The target was a transcriptional regulator from Actinomycetota, possibly a single domain of it.

Target sequence: MFDTDQYWVQAAPFRALVARFLDLTGLPWPLIARHAGVPPAVVHRLLYGRDGRAPGRIPSDCARRLLAVDETQLVRLARDRYR

Starting antibody Fv, with VH and VL each numbered sequentially: VH: EVQLQQSGAELVRPGASVKLSCTASGFTFTKAYMHWVKQRPEQGLEWIGRIKPKNGIARYAPKFQDKATITADTSSNTAYLQLSSLTSEDTAVYYCTRIDVSTGTEFDYWGQGTTLTVSS VL: DIQMTQTTSSLSASLGDRVTISCRASQDVEKLVNWYQQKPDGTVKLLIYYASALHSGVPSRFSGSGSGTDYSLTISNLEQEDIATYFCQQLLSFPLTFGGGTKVEIK

Predicted starting complex, target first:
């Protein structure tokens, strides 16, 4: 299971990581969020900000889940993109 | 400013081939996926396929697998749609559009469209 | 293939009206729905992505809603410049598919 301590980490590395997943796969960002187990709203704010302002930080749990994404599996998801 | 400038209208005969172009500016072409969409008069929109210009790999809708060839030239920031063995069913307006991989929003900017008329 | 159905092909409304355009998917599309405006001159613009998120620069009178198979686009205060055809699109799976479009006209 996952830790119970929630803290905030710098967002910029994770924005770059999501951008890398998009570059590798061409998947819509909500499918990347679902695959990572991260709430879509967090990924949306990483990419688009809120009212044009990029977030400075994200929850540590979301950061860990993004780091845990297996790029090989993500590429397979992109190739098998039917239902 | 993002722009997708498409080539001009084409009038071609059945059985010929045609190559349509879409030149990108205002973003990094190699960080995009370029898509092509067909619209027949008074009809809906049909997705033809896409290409990743960085690696040249294209994917197609099944109905266009034997009709369309999508390529890209990163030196000119241009995506191409080639249509072969033209018939009257290919008479349509063709749009290019993009995904910017930094946001992942699909189809946020569209070219102006290229009208293709296939006539005897 | 996932089919997107806009049962209303055209509608007429008065300036200032609230207009709602419906789109139904043949299966759950997980809010992976975009809405587009195509002007009479052929110009296509993205209005709404992820079912309800407003694209940058789009007037706030446009809004999207829905989940599962049922989605809608609402124009809260119809203006002359909103005369266009509106398309929904699913982005869940290839081939990507569009609704047949709904043409909005002024009475």
């Amino acid at each position: 299971m996952f830790d119970t301590d929630q803290y905030w980490v710098q967002a910029a590395p994770f924005r770059a990581l999501v951008a890398r997943f998009l570059d590798l796969t061409g998947l819509p960002w909500p499918l990347i969020a679902r695959h990572a187990g991260v709430p879509p709203a967090v990924v949306h704010r990483l990419l688009y900000g809120r009212d044009g302002r990029a977030p400075g930080r994200i929850p540590s749990d979301c950061a860990r889940r993004l780091l845990a994404v297996d790029e090989t599996q993500l590429v397979r998801l992109a190739r098998d993109r039917y239902r | 400013e993002v722009q997708l400038q498409q080539s001009g209208a084409e009038l071609v005969r059945p059985g010929a081939s045609v190559k349509l172009s879409c030149t990108a500016s205002g973003f990094t072409f190699t960080k995009a996926y370029m898509h092509w969409v067909k619209q027949r008069p008074e009809q809906g929109l049909e997705w033809i396929g896409r290409i990743k210009p960085k690696n040249g790999i294209a994917r197609y809708a099944p109905k266009f697998q034997d009709k369309a060839t999508i390529t890209a030239d990163t030196s000119s920031n241009t995506a191409y749609l080639q249509l072969s063995s033209l018939t009257s069913e290919d008479t349509a307006v063709y749009y290019c559009t993009r995904i910017d991989v930094s946001t992942g929003t699909e189809f946020d900017y569209w070219g102006q469209g290229t009208t293709l008329t296939v006539s005897s | 293939d996932i089919q997107m159905t806009q049962t209303t092909s055209s509608l007429s409304a008065s300036l200032g009206d609230r207009v709602t355009i419906s789109c139904r998917a043949s299966q759950d599309v997980e809010k992976l729905v975009n809405w587009y405006q195509q002007k009479p001159d052929g110009t296509v613009k993205l209005l709404i992505y992820y079912a309800s998120a407003l694209h940058s620069g789009v007037p706030s009178r446009f809004s999207g809603s829905g989940s599962g198979t049922d989605y809608s686009l609402t124009i809260s205060n119809l203006e002359q410049e909103d005369i266009a055809t509106y398309f929904c699109q699913q982005l869940l799976s290839f081939p990507l598919t569009f609704g047949g479009g709904t043409k909005v006209e002024i009475k």

All structures and binding outcomes described here were predicted, and none was measured experimentally.

## Trial 1: VH V101L, VH E106D and VL F94Y

Incorporating VH V101L, VH E106D and VL F94Y was predicted to reduce affinity sharply relative to the starting design. VH Val101 had rested against target Leu22 and Asp23, and VH Glu106 against target Pro28. VL Phe94 had contacted target Tyr82 and shared a backbone hydrogen bond with Arg81. Although each swap was conservative, the variant could not be placed reliably on the target, and no single swap could be blamed.

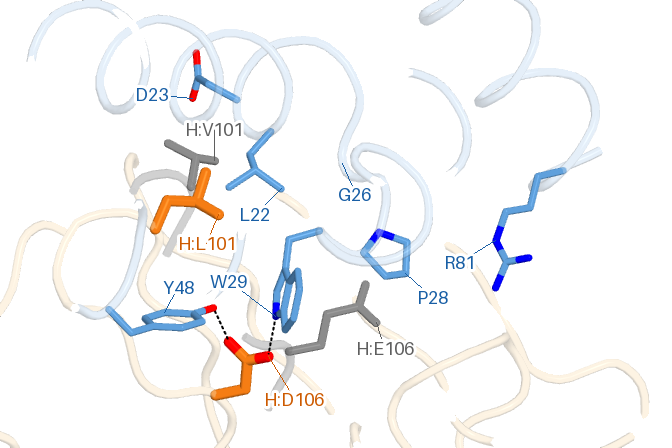
VH V101L and E106D near target Leu22, Asp23, Pro28 and Tyr48, with old side chains in gray, new ones in orange and target residues in blue. Dashes in these pictures mark polar contacts in a single prediction; only those that persist from model to model count as bonds in the text.

## Trial 2: VH I99E

In the VH I99E mutant, predicted binding was greatly diminished. VH Ile99, in CDR-H3, had only grazed target Gly26, and the glutamate variant gave no dependable model of the complex. So slight a contact did not explain the loss, although a charge in place of a hydrophobic side chain may have disturbed the loop.

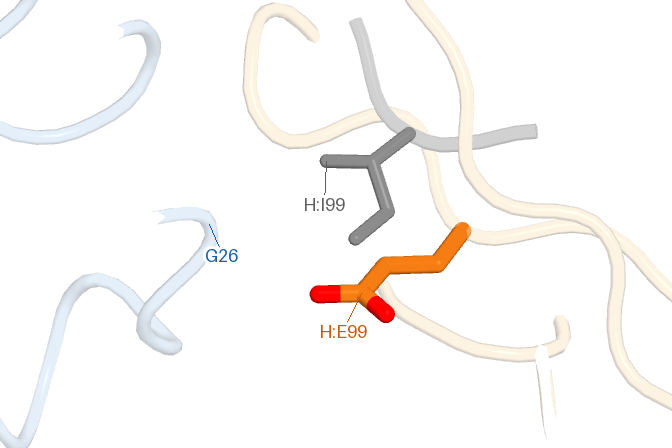
VH I99E beside target Gly26.

## Trial 3: VH R50E and VL Y49V

Compared with the running best, the pairing of VH R50E and VL Y49V was computed to be far worse. VH Arg50, in CDR-H2, had hydrogen-bonded to the backbone of target Thr25. The framework residue VL Tyr49 had hydrogen-bonded to target His44 and lain against both His44 and Tyr48. Glutamate cannot replace arginine as a donor, and valine lacks tyrosine's ring and hydroxyl, so either swap could have accounted for the absence of a convincing pose.

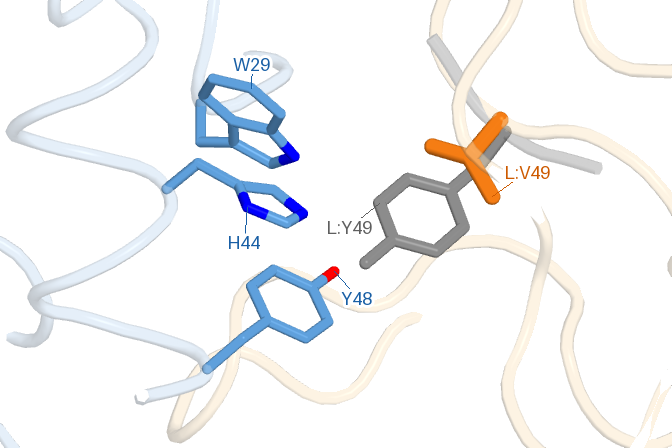
VL Y49V with target Trp29, His44 and Tyr48.

## Trial 4: VH Y33I and VL A53V

Carrying VH Y33I and VL A53V, the Fv was expected to bind much more weakly than the running best. VH Tyr33, in CDR-H1, had covered target Thr25 and Gly26 and hydrogen-bonded to the backbone of Asp23 and Gly26, whereas VL Ala53 had just brushed target His44. The variant's placement was uncertain. Isoleucine's inability to make those bonds offered one explanation, but crowding by the valine could not be excluded.

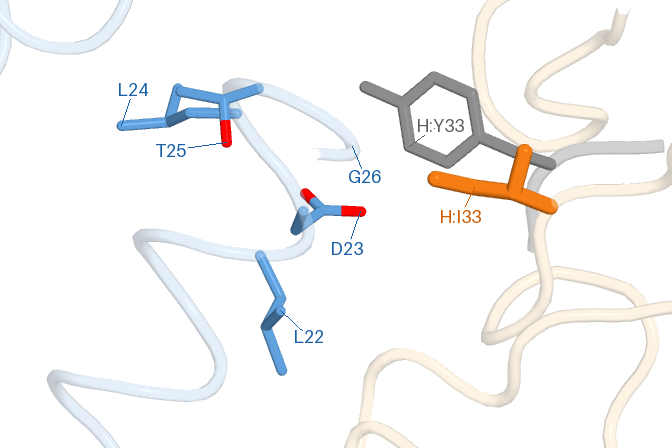
VH Y33I alongside the target segment from Leu22 to Gly26.

## Trial 5: VH V101T and VL Y49W

The modelled affinity of the variant with VH V101T and VL Y49W came out far behind that of the running best. Threonine added a hydroxyl where VH Val101 had met target Leu22 and Asp23, while tryptophan put a larger ring where VL Tyr49 had met target His44 and Tyr48. No trustworthy complex emerged, and this trial alone could not separate the two effects.

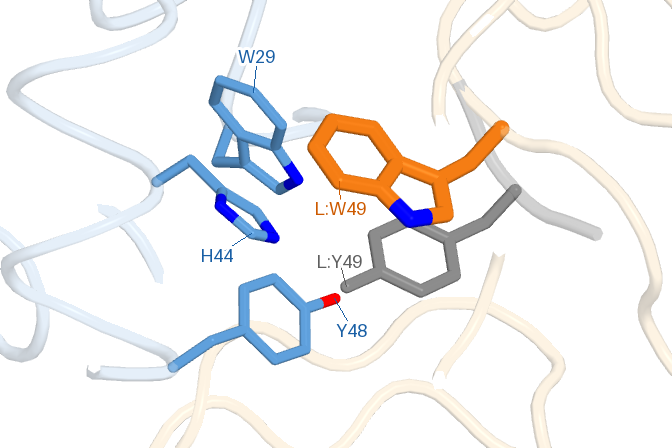
VL Y49W with target Trp29, His44 and Tyr48.

## Trial 6: VH V101K, VL L32F and VL Y50W

Introducing VH V101K, VL L32F and VL Y50W was predicted to lower affinity severely. VH Val101 had touched target Leu22 and Asp23, VL Leu32 had fitted against target Pro28, Pro30 and Leu31, and VL Tyr50 against target Trp29, Pro30 and Pro40. All three side chains grew, perhaps overfilling a largely nonpolar interface. Without a reliable pose, there was no evidence that the lysine could pair with target Asp23.

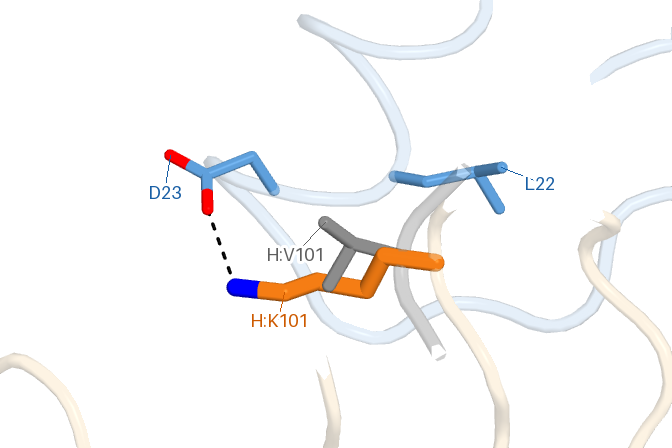
VH V101K beside target Leu22 and Asp23.

## Trial 7: VL P95R

The VL P95R mutant showed much diminished binding in the prediction, with no well-defined complex. VL Pro95 had made no persistent contact with the target, so lost contacts did not explain the result. Proline restricts the backbone, and here it may have held CDR-L3 in a shape that presented the neighbouring VL Phe94.

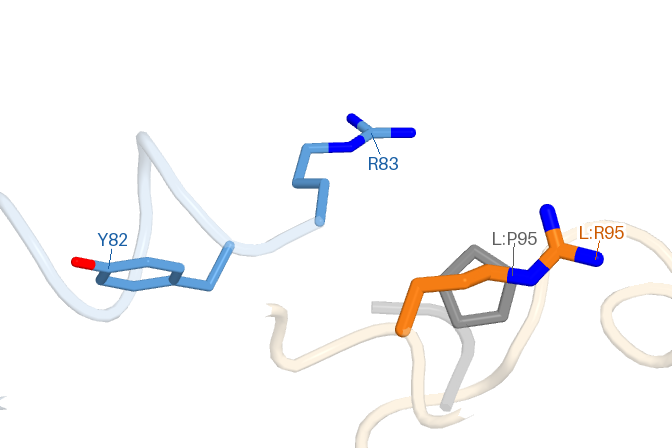
VL P95R with target Tyr82 and Arg83.

## Trial 8: VL Y49D

Against the running best, VL Y49D was computed to be far worse. A short, charged side chain replaced the ring that had lain against target His44 and Tyr48, and the variant found no clear binding position. Because this swap was made alone, it implicated VL Tyr49 directly, probably through its packing, its hydrogen bond to target His44, or both.

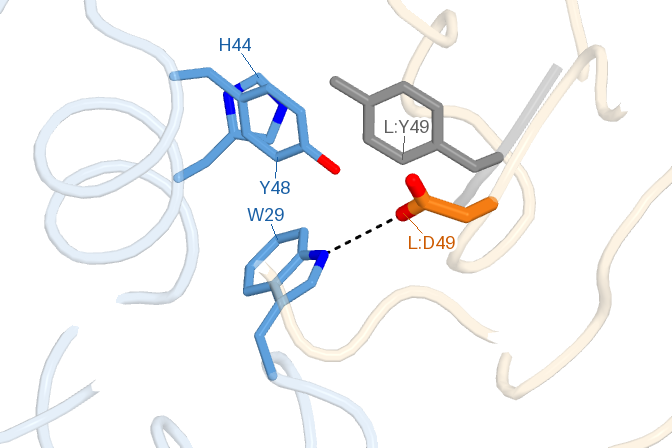
VL Y49D with target Trp29, His44 and Tyr48.

## Trial 9: VL Y50R

With VL Y50R, the Fv was expected to be a far weaker binder than the running best. VL Tyr50, in CDR-L2, had sat against target Trp29, Pro30 and Pro40, and the arginine variant could not be positioned with confidence. Aromatic rings pair well with proline and tryptophan, so this patch was probably a poor setting for a flexible, charged side chain.

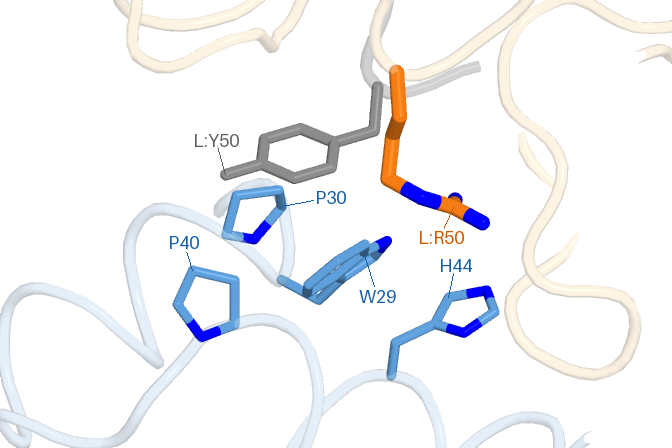
VL Y50R with target Trp29, Pro30, Pro40 and His44.

## Trial 10: VH G104L

The predicted affinity of the VH G104L variant fell far behind that of the running best. VH Gly104, in CDR-H3, had lightly touched target Leu22, Trp29 and Tyr48. Despite these hydrophobic neighbours, leucine yielded no credible pose. Its wholly nonpolar side chain may have crowded nearby target backbone without offering hydrogen bonds in return.

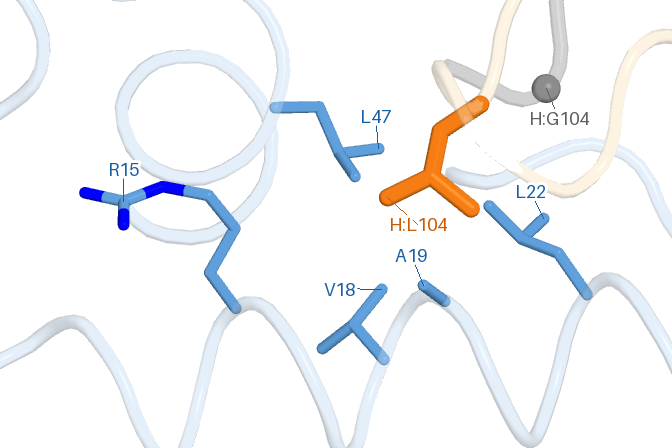
VH G104L laid onto the earlier design's pose, near target Val18, Ala19, Leu22 and Leu47.

## Trial 11: VL S93T and VL P95I

Incorporating VL S93T and VL P95I was predicted to reduce affinity greatly, leaving the starting design as the running best. VL Ser93 had only skimmed target Arg81 and Tyr82, VL Pro95 had no lasting contact, and the new complex was unresolved. The result echoed VL P95R and fitted a structural role for the proline, although the threonine may have contributed.

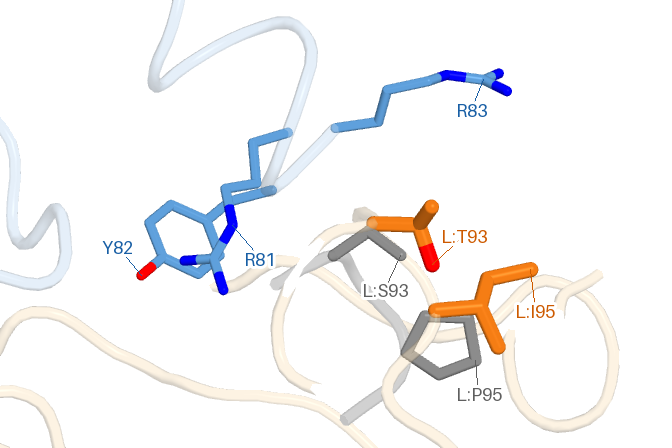
VL S93T and P95I with target Arg81, Tyr82 and Arg83.

## Trial 12: VH T105S

In the VH T105S mutant, predicted binding was enhanced, and this design became the running best. VH Thr105, in CDR-H3, had pressed against target Tyr48, whereas serine scarcely reached it. The contacts therefore did not explain the gain. Removing the methyl group while keeping the hydroxyl may have eased the fit of the loop.

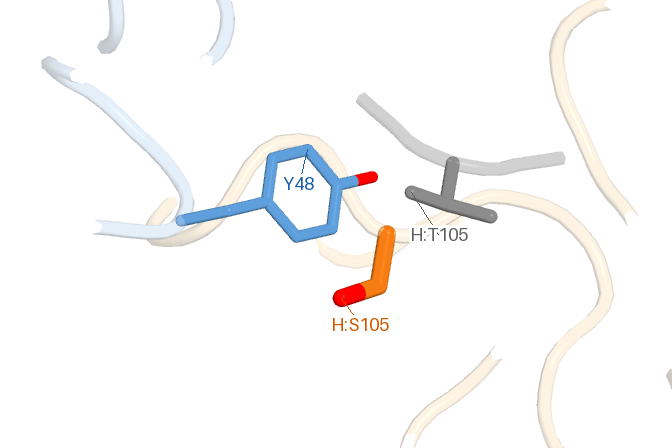
VH T105S beside target Tyr48.

## Trial 13: VH V101T and VL S93Y

Relative to the running best, VH V101T with VL S93Y was computed to be better, and both swaps were carried forward. VH Thr101 kept valine's packing against target Leu22 and Asp23 and added a hydrogen bond to Asp23, as its similar shape and extra hydroxyl allowed. VL Tyr93 lay against target Arg81, which serine had hardly touched. Either swap could have supplied the gain. The tolerance of threonine here also suggested that VL Y49W had been the main liability in trial 5.

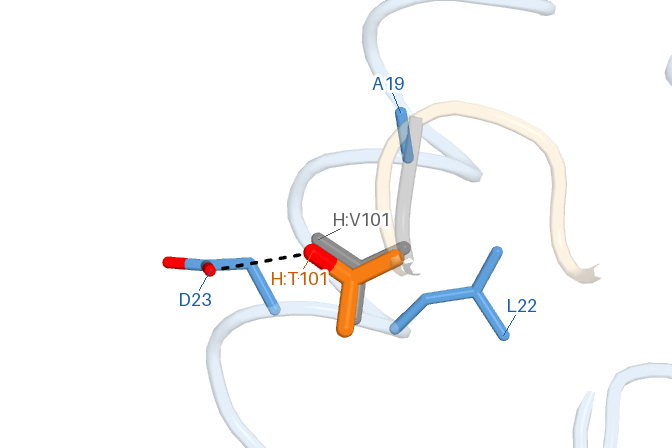
VH V101T with target Ala19, Leu22 and Asp23.

## Trial 14: VL K31E

Carrying VL K31E, the Fv was expected to bind about as well as the running best, and the swap was not retained. VL Lys31, in CDR-L1, had no stable target contact, whereas glutamate formed a salt bridge with target Arg34. VL Glu30 also gained a backbone hydrogen bond to target Arg34 and a salt bridge with Arg81.

Elsewhere, VL Tyr50 exchanged target Pro40 for Pro28, VH Arg59 left target Tyr82, and VL Leu91 lost its backbone hydrogen bond to target Arg81. These gains and losses may have cancelled.

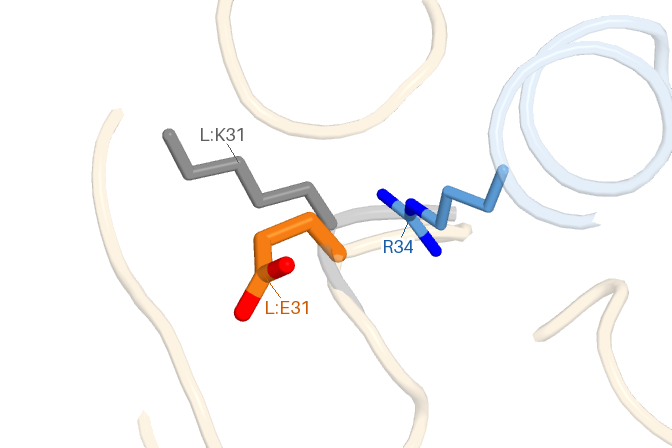
VL K31E beside target Arg34.

## Trial 15: VL Y49L, VL L91I and VL Y93L

The modelled affinity of the variant combining VL Y49L, L91I and Y93L came out far behind that of the running best, with no reliable pose. The swaps removed the ring of VL Tyr49 from target His44 and Tyr48, and that of VL Tyr93 from target Arg81. They also placed a branch beside the backbone of VL residue 91, which had hydrogen-bonded to that arginine. Earlier results made the loss of VL Tyr49 a plausible cause, though it was not isolated here.

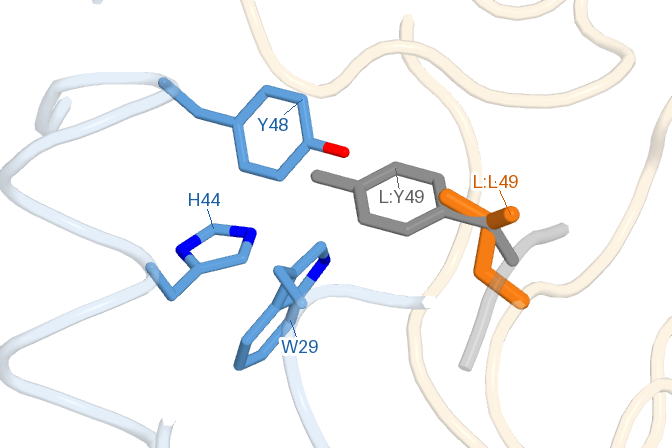
VL Y49L with target Trp29, His44 and Tyr48.

## Trial 16: VL Y49M

Introducing VL Y49M was predicted to cut affinity sharply, and the running best was unchanged. Methionine still lay against target Tyr48 but lost both the packing and the hydrogen bond that tyrosine had made with His44. Nearby, VL Leu32 lost target Pro28, and VL Tyr50 traded target Pro40 for Pro28. Hydrophobic contact with target Tyr48 thus appeared insufficient without engagement of His44.

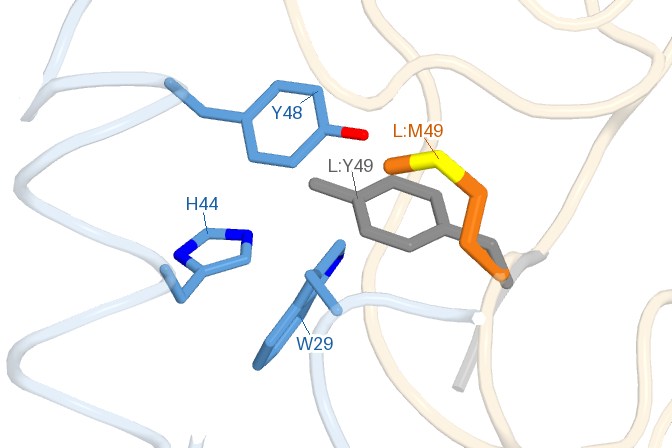
VL Y49M with target Trp29, His44 and Tyr48.

## Trial 17: VH K52I, VL Y49F and VL F94Y

In the mutant bearing VH K52I, VL Y49F and VL F94Y, computed binding was greatly diminished, and none of the swaps was kept. Isoleucine removed the charge that had paired VH Lys52 with target Asp23, and phenylalanine removed the hydroxyl of VL Tyr49 beside target His44. VL F94Y added a hydroxyl to a ring lying against target Arg81 and Tyr82. The loss of two polar interactions was a reasonable explanation, but the pose was uncertain and the effects inseparable.

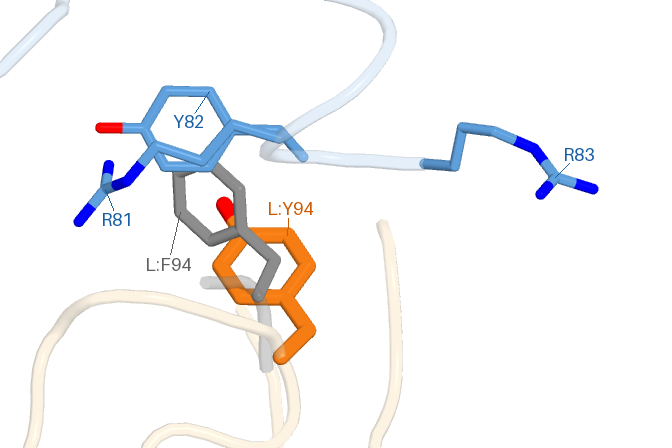
VL F94Y with target Arg81, Tyr82 and Arg83.

## Trial 18: VH T101I, VH G104N and VL L91Y

Set against the running best, the combination of VH T101I, VH G104N and VL L91Y was computed to be better, and all three swaps were kept. VH Gly104 had by then made a backbone hydrogen bond to target Tyr48. Asparagine instead hydrogen-bonded to the backbone of target Leu22 and Leu27 and nestled against Leu22, Gly26 and Leu27. Its amide may explain why it was accommodated where the similarly sized leucine was not. VL Tyr91 gained contact with target Pro28, and its backbone hydrogen bond moved from target Arg81 to Tyr82. VH Ile101 still touched target Asp23 but gave up threonine's hydrogen bond and its contact with target Leu22.

The pose also shifted. VH Lys52 gained a hydrogen bond to the backbone of target Asp23, and VH Thr103 formed a backbone-to-backbone bond with target Trp29 and contacted Tyr48. VH Tyr33 lost its bonds to the target backbone, and VH Arg59 left target Tyr82. The improvement could be credited only to the three swaps together.

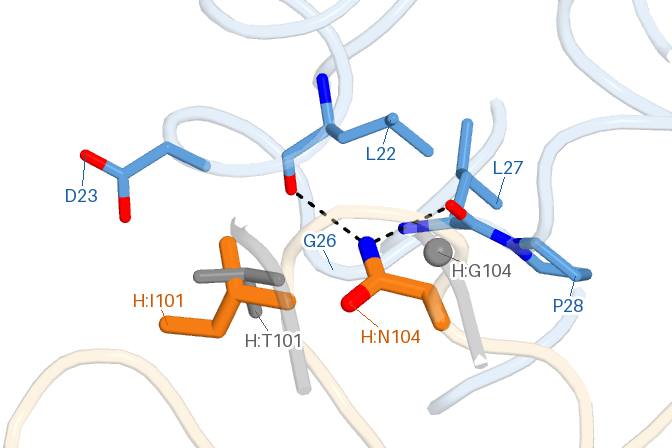
VH G104N and T101I with target Leu22, Asp23, Gly26, Leu27 and Pro28, the old binder laid onto the new pose.

## The final design and the target's preferences

The design from trial 18 was the best overall, with a confidently modelled interface and far better predicted binding than the starting design. It differed from the start by VH V101I, G104N and T105S and by VL L91Y and S93Y.

Final design: VH: EVQLQQSGAELVRPGASVKLSCTASGFTFTKAYMHWVKQRPEQGLEWIGRIKPKNGIARYAPKFQDKATITADTSSNTAYLQLSSLTSEDTAVYYCTRIDISTNSEFDYWGQGTTLTVSS VL: DIQMTQTTSSLSASLGDRVTISCRASQDVEKLVNWYQQKPDGTVKLLIYYASALHSGVPSRFSGSGSGTDYSLTISNLEQEDIATYFCQQYLYFPLTFGGGTKVEIK

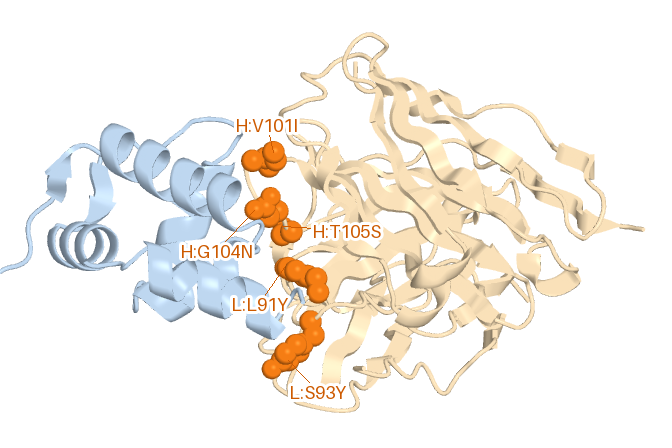
The final complex, with the target in pale blue, the binder in pale orange and the side chains that differ from the start as orange spheres.

In VL, the predictions favored aromatic and nonpolar side chains across much of the interface. The clearest preferences were for VL Tyr49, offering a ring and a hydroxyl at target His44 and Tyr48, and for VL Tyr50 against target Trp29, Pro30 and Pro40. VL Leu32 and Leu92 covered target Leu31, while VL Tyr91, Tyr93 and Phe94 between them engaged target Pro28, Arg81 and Tyr82. VL Glu30 paired with target Arg34 and Arg81, but a second acid beside it brought no predicted benefit.

In VH, the favored design kept Lys52 and Lys54 opposite target Asp23, with a β-branched residue at position 101. It placed compact polar side chains further along CDR-H3, where VH Asn104 bonded to the target backbone and VH Ser105, in the final pose, to target Trp29 and Tyr48. Of the retained swaps, only VH T105S was tested alone.

The predictions argued against replacing VL Tyr49, against glutamate at VH 99 or arginine at VL 50, and against leucine at VH 104. They also favored keeping VL Pro95, which, like VH Ile99, appeared to matter despite making little or no contact with the target.